# Fitting a nanobody to a bacterial Nif11 family protein

This largely helical site on a bacterial Nif11 family protein mixes oily side chains with acids and amides. A binder must cover the nonpolar surface without leaving polar groups stripped of water and short of partners. Binding outcomes and structures here both come from prediction, not experiment.

Target: MSQVEIERFLGRCITDADFRVRAATSLDSACYGEGFTLSNEEKSFLRQVDYSQFRSLAEALDDSIRRR

Starting nanobody: QVQLVESGGGSVQAGGSLRLSCAASGNIDSPYLAGWFRQAPGKEREGVAALLAYSGIAYYADSVKGRFTVSLDNAKNTVYLQMNSLKPEDTALYYCAALILTSDSSGRRRRLYFYWGQGTQVTVSA

Computed backbone of the complex, before any changes:
């Protein structure tokens, strides 16, 4: 199911700040060797994400999670 | 176009409980991620909780773990934040945010976009 893979990608973005930065720079580079099975359509959706807004959400949770 | 509307805020004594709701309406194909932020006056906004809509995996700030629970009712496109054992430091304006796949009016273009609510006030008195 395509939503499962998109959610796995988003979960990685929440918990891994380096991955999140790579995804904002180049989605294909972020996915390479990571075992994601995303279609071209799904990748096009993830490229549309405003990563400045996504970073705002994920960074707040990531910083809190990571500090323990 | 999607709108998020929060409700359930209010005033409560320390130790009390509130349940916030965030109802999404509009041309929604699929929700992917929903979350809650809060901001107290003079402080930076901080994340509270997030939920992956299909897998059900939840993430929480350490300051609320064990007290707050995020959940989603997909049939109603509504995300909830159950807040138990409230403390005065939980006083803040609470915002919901969601990453939602939407279609334009023609159905021709779909986008995965963040939407934000206007916020609902939670006040916890000692």
């Amino acid at each position: 199911m395509s939503q499962v893979e998109i959610e796995r990608f988003l979960g990685r973005c929440i918990t891994d700040a380096d991955f999140r930065v790579r995804a904002a720079t180049s989605l294909d580079s972020a996915c390479y060797g990571e075992g994601f099975t995303l279609s071209n359509e799904e990748k096009s959706f993830l490229r549309q994400v405003d990563y400045s807004q996504f970073r705002s959400l994920a960074e707040a949770l990531d910083d809190s999670i990571r500090r323990r | 176009q999607v709108q998020l509307v929060e409700s359930g805020g209010g005033s409560v004594q320390a130790g009390g409980s509130l349940r916030l709701s965030c109802a999404a309406s509009g041309n929604i194909d699929s929700p992917y991620l929903a979350g809650w932020f809060r901001q107290a006056p003079g402080k930076e906004r901080e994340g509270v909780a997030a939920l992956l809509a299909y897998s059900g995996i939840a993430y929480y700030a350490d300051s609320v773990k064990g007290r707050f629970t995020v959940s989603l009712d997909n049939a109603k496109n509504t995300v909830y934040l159950q807040m138990n054992s409230l403390k005065p430091e939980d006083t803040a304006l609470y915002y919901c945010a969601a990453l939602i796949l939407t279609s334009d009016s023609s159905g021709r273009r779909r986008r995965l976009y963040f939407y934000w609510g206007q916020g609902t006030q939670v006040t916890v008195s000692a």

Numbering is sequential along each chain. Mutations are always in the nanobody, and target residues are identified as such. Each variant is built on and compared with the template, the best design so far.

## The CDR loops and the target's helices

Q: What do you predict L33K with R111Y does to target engagement?

A: Probably much weaker engagement. In the template, Leu33 lies against target Ile14 and Phe54, while Arg111 grazes target Gln48. The variant yields no reliable pose. Burying lysine's charge in an oily patch is a plausible cause, though Tyr111 may contribute. The template stays.

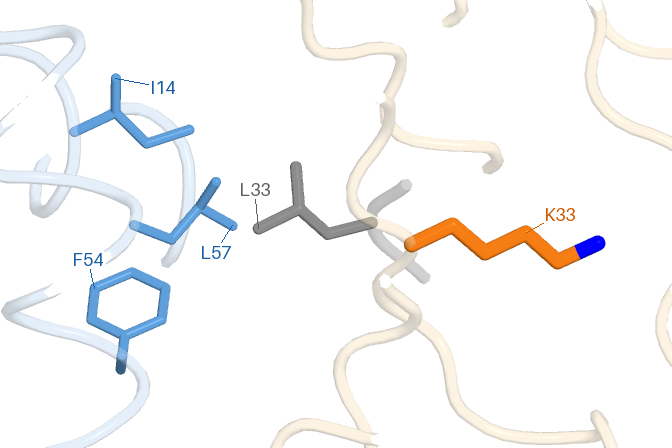
L33K overlaid on the template's pose near target Ile14, Phe54 and Leu57, with the old side chain gray, the new one orange and target residues blue. Only one of the repeated predictions is pictured each time, with dashes for its possible hydrogen bonds; some don't hold up in repeat predictions, and the text doesn't count them.

Q: Would you estimate that L33T with L101G improves, impairs or maintains binding?

A: Likely impairs. Thr33 only brushes the patch that leucine covered, and Gly101 nearly loses target Phe45. Some packing appears elsewhere, but Arg110's salt bridge to target Glu41 and Pro31's backbone hydrogen bond to target Gln3 disappear. Shrinking both leucines probably leaves nonpolar surface uncovered, and neither mutation is kept.

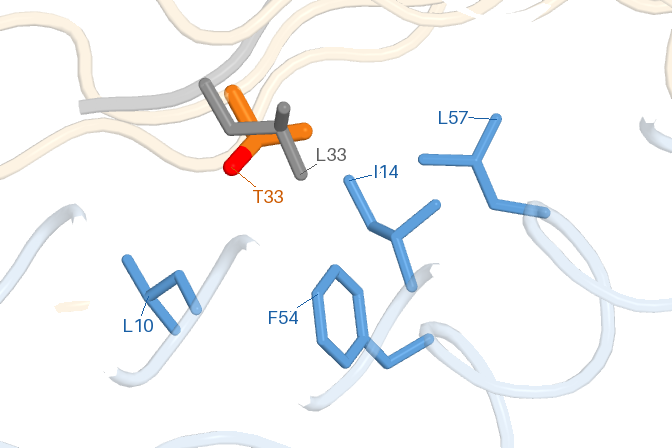
L33T beside target Leu10, Ile14, Phe54 and Leu57.

Q: Are Y32F, Y54K and F114W together likely to strengthen binding?

A: Yes, likely, and this becomes the template. Phe32 keeps tyrosine's contacts with target Gln3, Ile6 and Leu10 and adds target Met1. Lys54 preserves the packing on target Gln3 and Val4 and the backbone hydrogen bond to target Glu7.

Trp114 gives up target Val49, retains target Gln53 and Phe54, and hydrogen-bonds to the backbone of target Asp50, which phenylalanine's ring cannot do. Framework Gly47 also gains a backbone bond to target Ser56. The mutations share the credit.

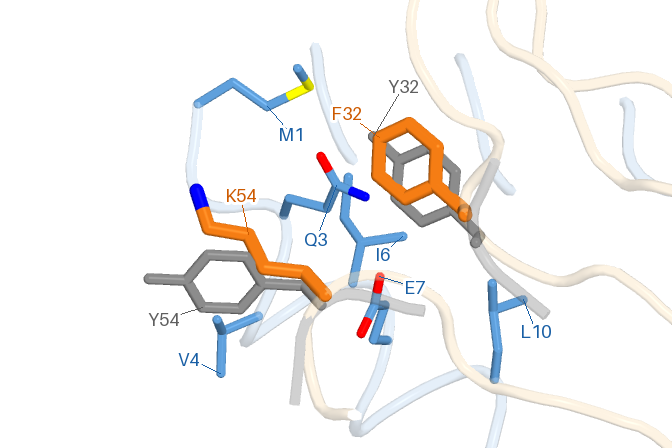
Y32F and Y54K with target Met1, Gln3, Val4, Ile6, Glu7 and Leu10.

Q: Is the L52F, K54N variant predicted to bind less or more avidly than the template?

A: About equally avidly, in the model. In CDR2, Phe52 reaches beyond leucine's partner, target Glu7, to target Leu10, Gly11 and Ile14. However, Leu33 loses target Ile14 and Asn54 loses target Val4. Gains and losses may cancel, and the template stays.

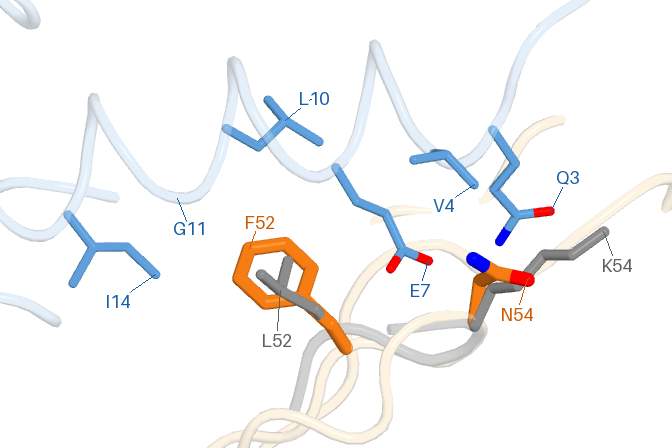
L52F and K54N with target Gln3, Val4, Glu7, Leu10, Gly11 and Ile14.

Q: If the template acquires K54Y, S55T and W114F, which way would binding move?

A: Downward, most likely. Tyr54 matches lysine's contacts, and Thr55 keeps serine's hydrogen bonds to target Glu7 while adding packing against target Val4. Phe114 loses both the contact and the hydrogen bond with target Asp50, a plausible but unisolated cause. The variant is dropped.

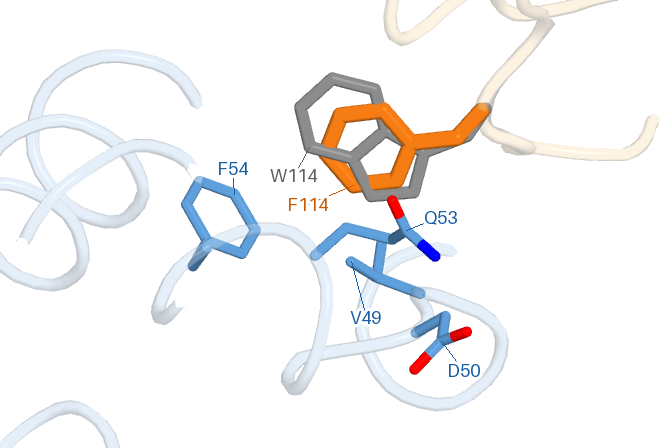
W114F near target Val49, Asp50, Gln53 and Phe54.

Q: Is the K54H, W114L variant worse at binding than the template?

A: Yes, it is predicted to be far worse, and is discarded. His54 keeps lysine's contacts. Leu114 touches target Gln53 and Leu57 but abandons target Asp50 and Phe54. Leu33 also loses target Phe54, and the framework contacts shift. This suggests that the large indole ring helps seat the nanobody.

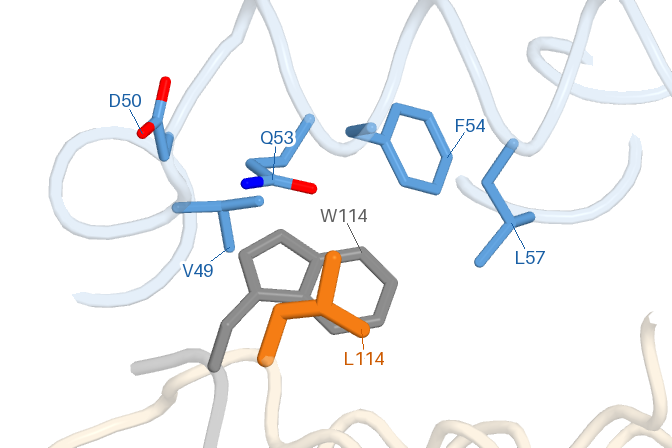
W114L near target Val49, Asp50, Gln53, Phe54 and Leu57.

## CDR3 and its neighbors

Q: What consequence do you predict for engagement from A53G, R109T and R111P?

A: Probably weaker engagement. Gly53 retains the backbone bond to target Glu7, Pro111 still meets target Gln48, and Thr109 reaches target Ser44 where arginine had no steady partner. Yet Arg110 loses target Phe45 and Leu112 loses target Val49, despite a new backbone bond from Leu112 to target Phe45. Proline may reshape CDR3 unfavorably. The template stays.

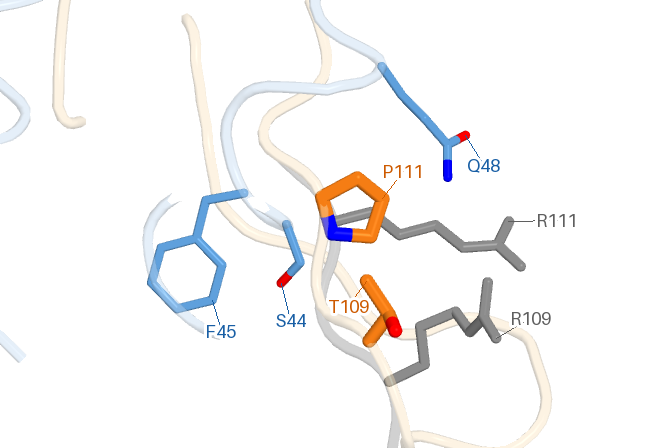
R111P and R109T with target Ser44, Phe45 and Gln48.

Q: Do you expect L52F, L99F and R111V to improve, impair or maintain binding?

A: They likely impair it greatly. Phe52 again spreads toward target Ile14, and Phe99 adds target Phe54 to leucine's partners, target Leu10 and Val49. Leu33 loses both Ile14 and Phe54 of the target, as though crowded out by the rings, while Val111 lets go of target Gln48. None is kept.

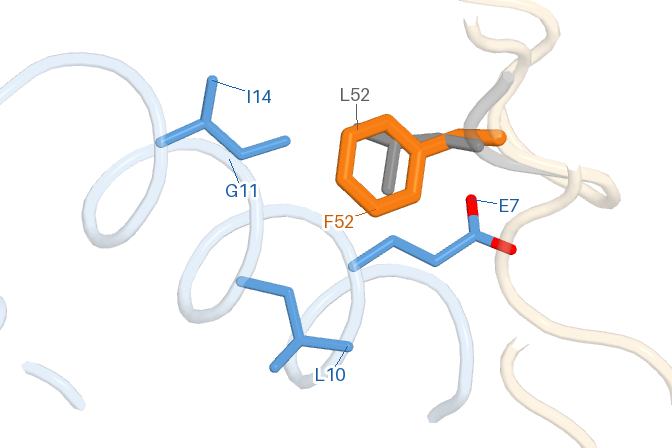
L52F beside target Glu7, Leu10, Gly11 and Ile14.

Q: Is L99P with R111K likely to strengthen binding?

A: No, it probably weakens it severely, so the template stands. No dependable complex emerges to show what replaces Leu99's nonpolar contacts or Arg111's contact with target Gln48. Lysine conserves the charge, whereas proline shortens the side chain and constrains the backbone, making it the likelier culprit.

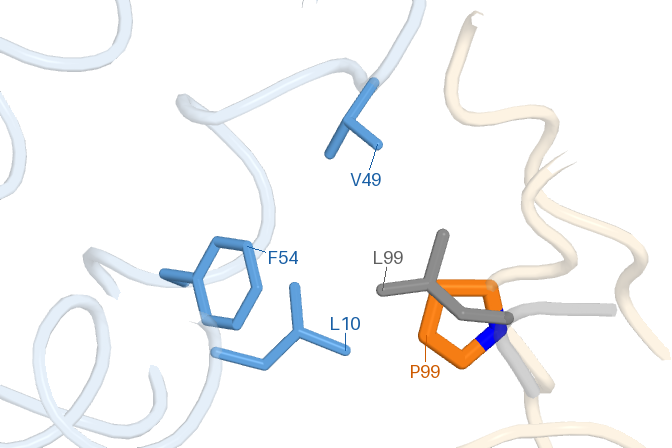
L99P overlaid on the template's pose near target Leu10, Val49 and Phe54.

Q: Would the F32L, L112W variant bind less or more avidly than the template?

A: Much less avidly, by prediction. In the template, Phe32 covers target Ile6 and Leu10, among others, and Leu112 rests against target Phe45 and Val49. The variant's placement is uncertain. Leucine may underfill one site or tryptophan overfill the other, and both are rejected.

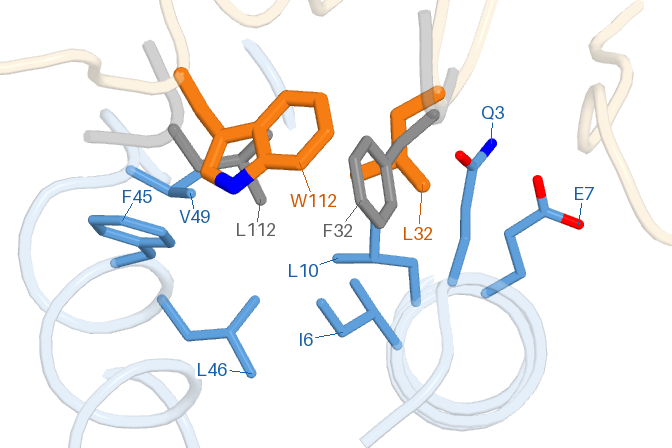
F32L and L112W with target Gln3, Ile6, Glu7, Leu10, Phe45, Leu46 and Val49.

Q: Suppose the template gains A53N, L99W and L101W: where would binding go?

A: Sharply downward, most likely. Ala53 binds target Glu7 through its backbone, Leu99 meets target Leu10 and Val49, and Leu101 touches target Met1 and Phe45. The variant has no convincing pose, perhaps because the tryptophans are too bulky for these leucine sites. It is dropped.

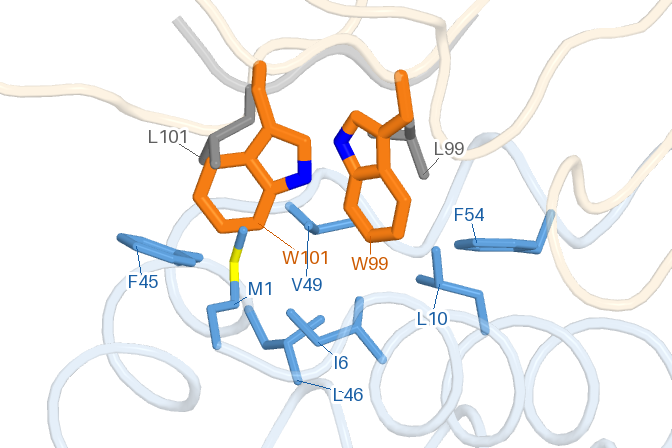
L99W and L101W overlaid on the template's pose near target Met1, Ile6, Leu10, Phe45, Leu46, Val49 and Phe54.

Q: Does the K54Y, Y113Q variant bind worse than the template?

A: Yes, it is predicted to be worse, and the template stays. Tyr54 reproduces lysine's contacts, while Gln113 loses tyrosine's contact with target Gln48. That loss may matter, as may removing a positive charge near target Glu7, although no salt bridge is modelled there.

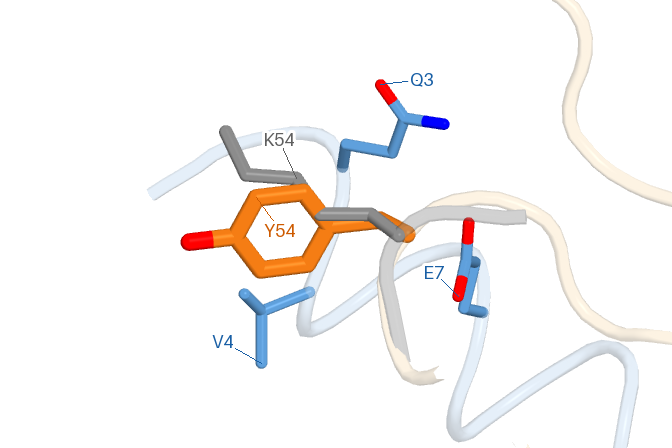
K54Y beside target Gln3, Val4 and Glu7.

## CDR1, CDR2 and the target's N-terminal helix

Q: What is your prediction for engagement after P31I and A58P?

A: Probably stronger engagement, and both are carried forward. Ile31 keeps proline's backbone bond to target Gln3, and position 58 has no steady target contact before or after. Tyr59 newly touches target Leu61. These contacts explain little, though moving a proline could alter the loops' preferred shapes.

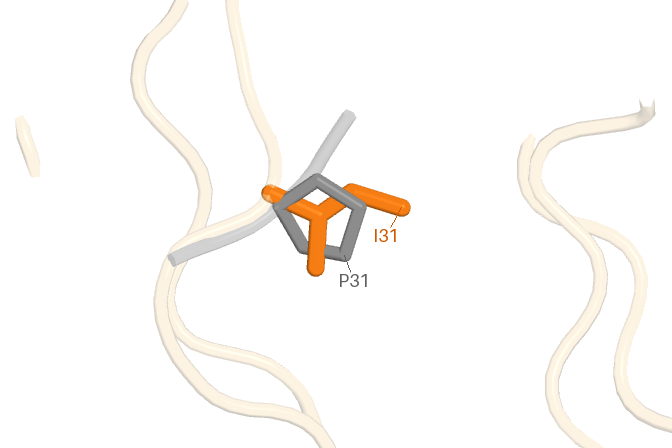
P31I, with no target residue close enough to be drawn.

Q: By your estimate, does L33V with L52P improve, impair or maintain binding?

A: Likely impairs, and heavily. The model cannot settle on a bound arrangement. Valine may be too short to replace Leu33 against target Ile14 and Phe54, and replacing Leu52 with proline may distort the loop that holds target Glu7. The template stays.

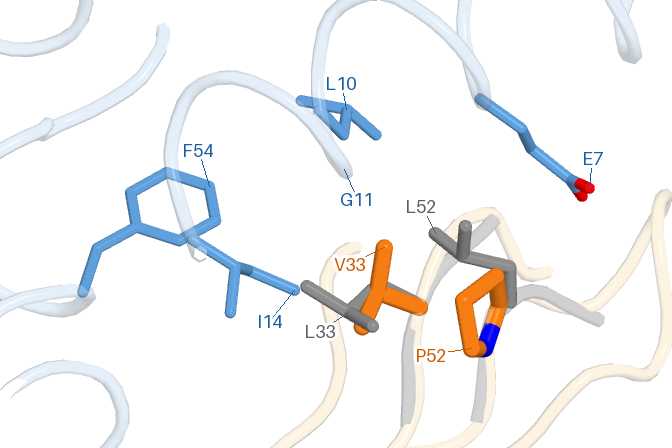
L33V and L52P overlaid on the template's pose near target Glu7, Leu10, Gly11, Ile14 and Phe54.

Q: Are S30V, F32W and L33A likely to strengthen binding?

A: No, they probably weaken it greatly. Val30, like serine, only skims target Gln3. Trp32 keeps target Ile6 and Leu10 but trades target Met1 and Gln3 for target Phe45 and Leu46. Ala33 merely grazes target Leu10, giving up target Ile14 and Phe54. The new ring apparently cannot compensate, and none is kept.

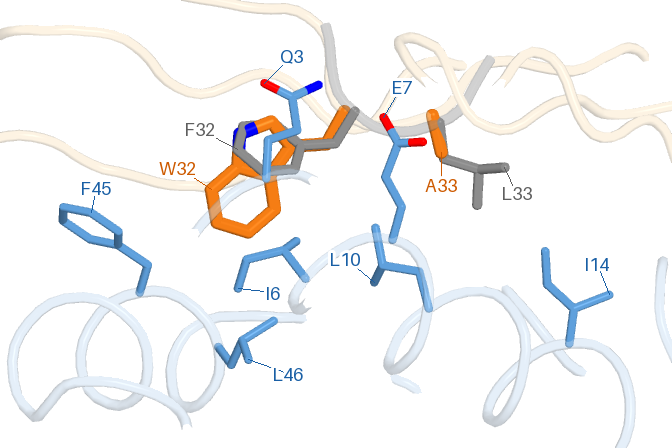
F32W and L33A with target Gln3, Ile6, Glu7, Leu10, Ile14, Phe45 and Leu46.

Q: Should the S30I, S55T variant bind less or more avidly than the template?

A: More avidly, according to the prediction, and both are kept. Ile30 turns a glancing contact with target Gln3 into real packing. Thr55 preserves the hydrogen bonds to target Glu7, and its added methyl plausibly supplies the new contact with target Val4. Framework Arg45 gains a hydrogen bond to target Gln53, while Phe32 and Leu101 release target Met1. S55T also appeared in a losing variant, so its own contribution is uncertain.

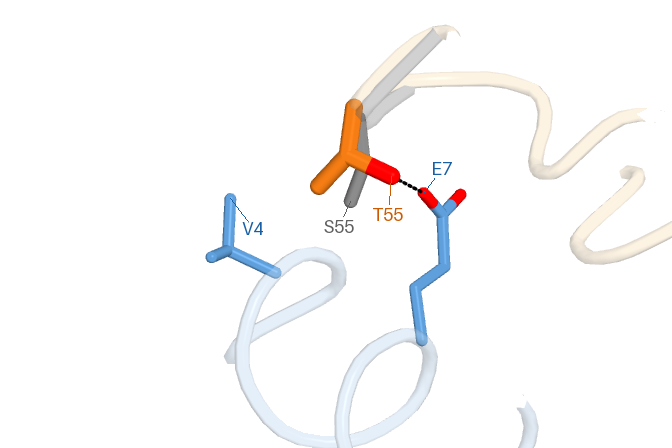
S55T beside target Val4 and Glu7.

## The whole interface

The best design carries S30I, P31I, Y32F, Y54K, S55T, A58P and F114W. It has a confidently modelled interface and is predicted to bind far better than the starting nanobody.

Final sequence: QVQLVESGGGSVQAGGSLRLSCAASGNIDIIFLAGWFRQAPGKEREGVAALLAKTGIPYYADSVKGRFTVSLDNAKNTVYLQMNSLKPEDTALYYCAALILTSDSSGRRRRLYWYWGQGTQVTVSA

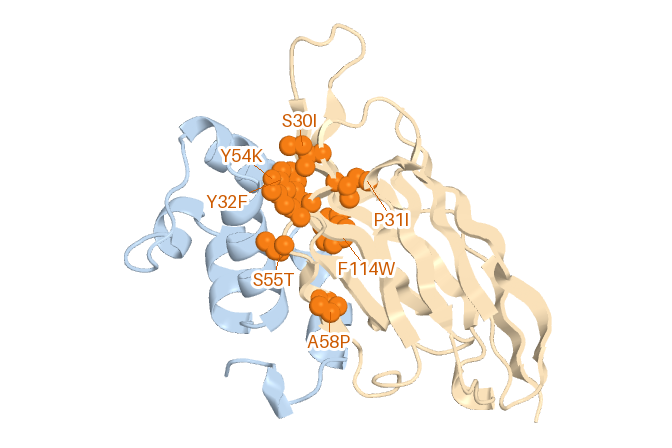
The final complex, with the target pale blue, the binder pale orange and side chains that differ from the start as orange spheres.

## What this target wants

Every variant changes several positions, so these preferences are inferences. The predictions favor leucines at nanobody positions 33, 99, 101 and 112, with Phe32, to cover target Ile6, Leu10, Ile14, Phe45, Val49 and Phe54. They also favor Trp114, which combines broad packing with a hydrogen bond to the backbone of target Asp50.

Around that core, the favored design holds target Glu7 through the backbone of positions 53 to 55 and a small hydroxyl side chain at 55. Ile30 and Lys54 meet target Gln3, Arg110 pairs with target Glu41, and Arg111 and Tyr113 are best left in place near target Gln48.

The predictions argue against charge or shorter side chains at 33, aromatic bulk at 99, tryptophan at 101 or 112, a smaller residue at 114, and proline at 52, 99 or 111. Above all, they disfavor adding contacts at the cost of displacing Leu33 from target Ile14 and Phe54.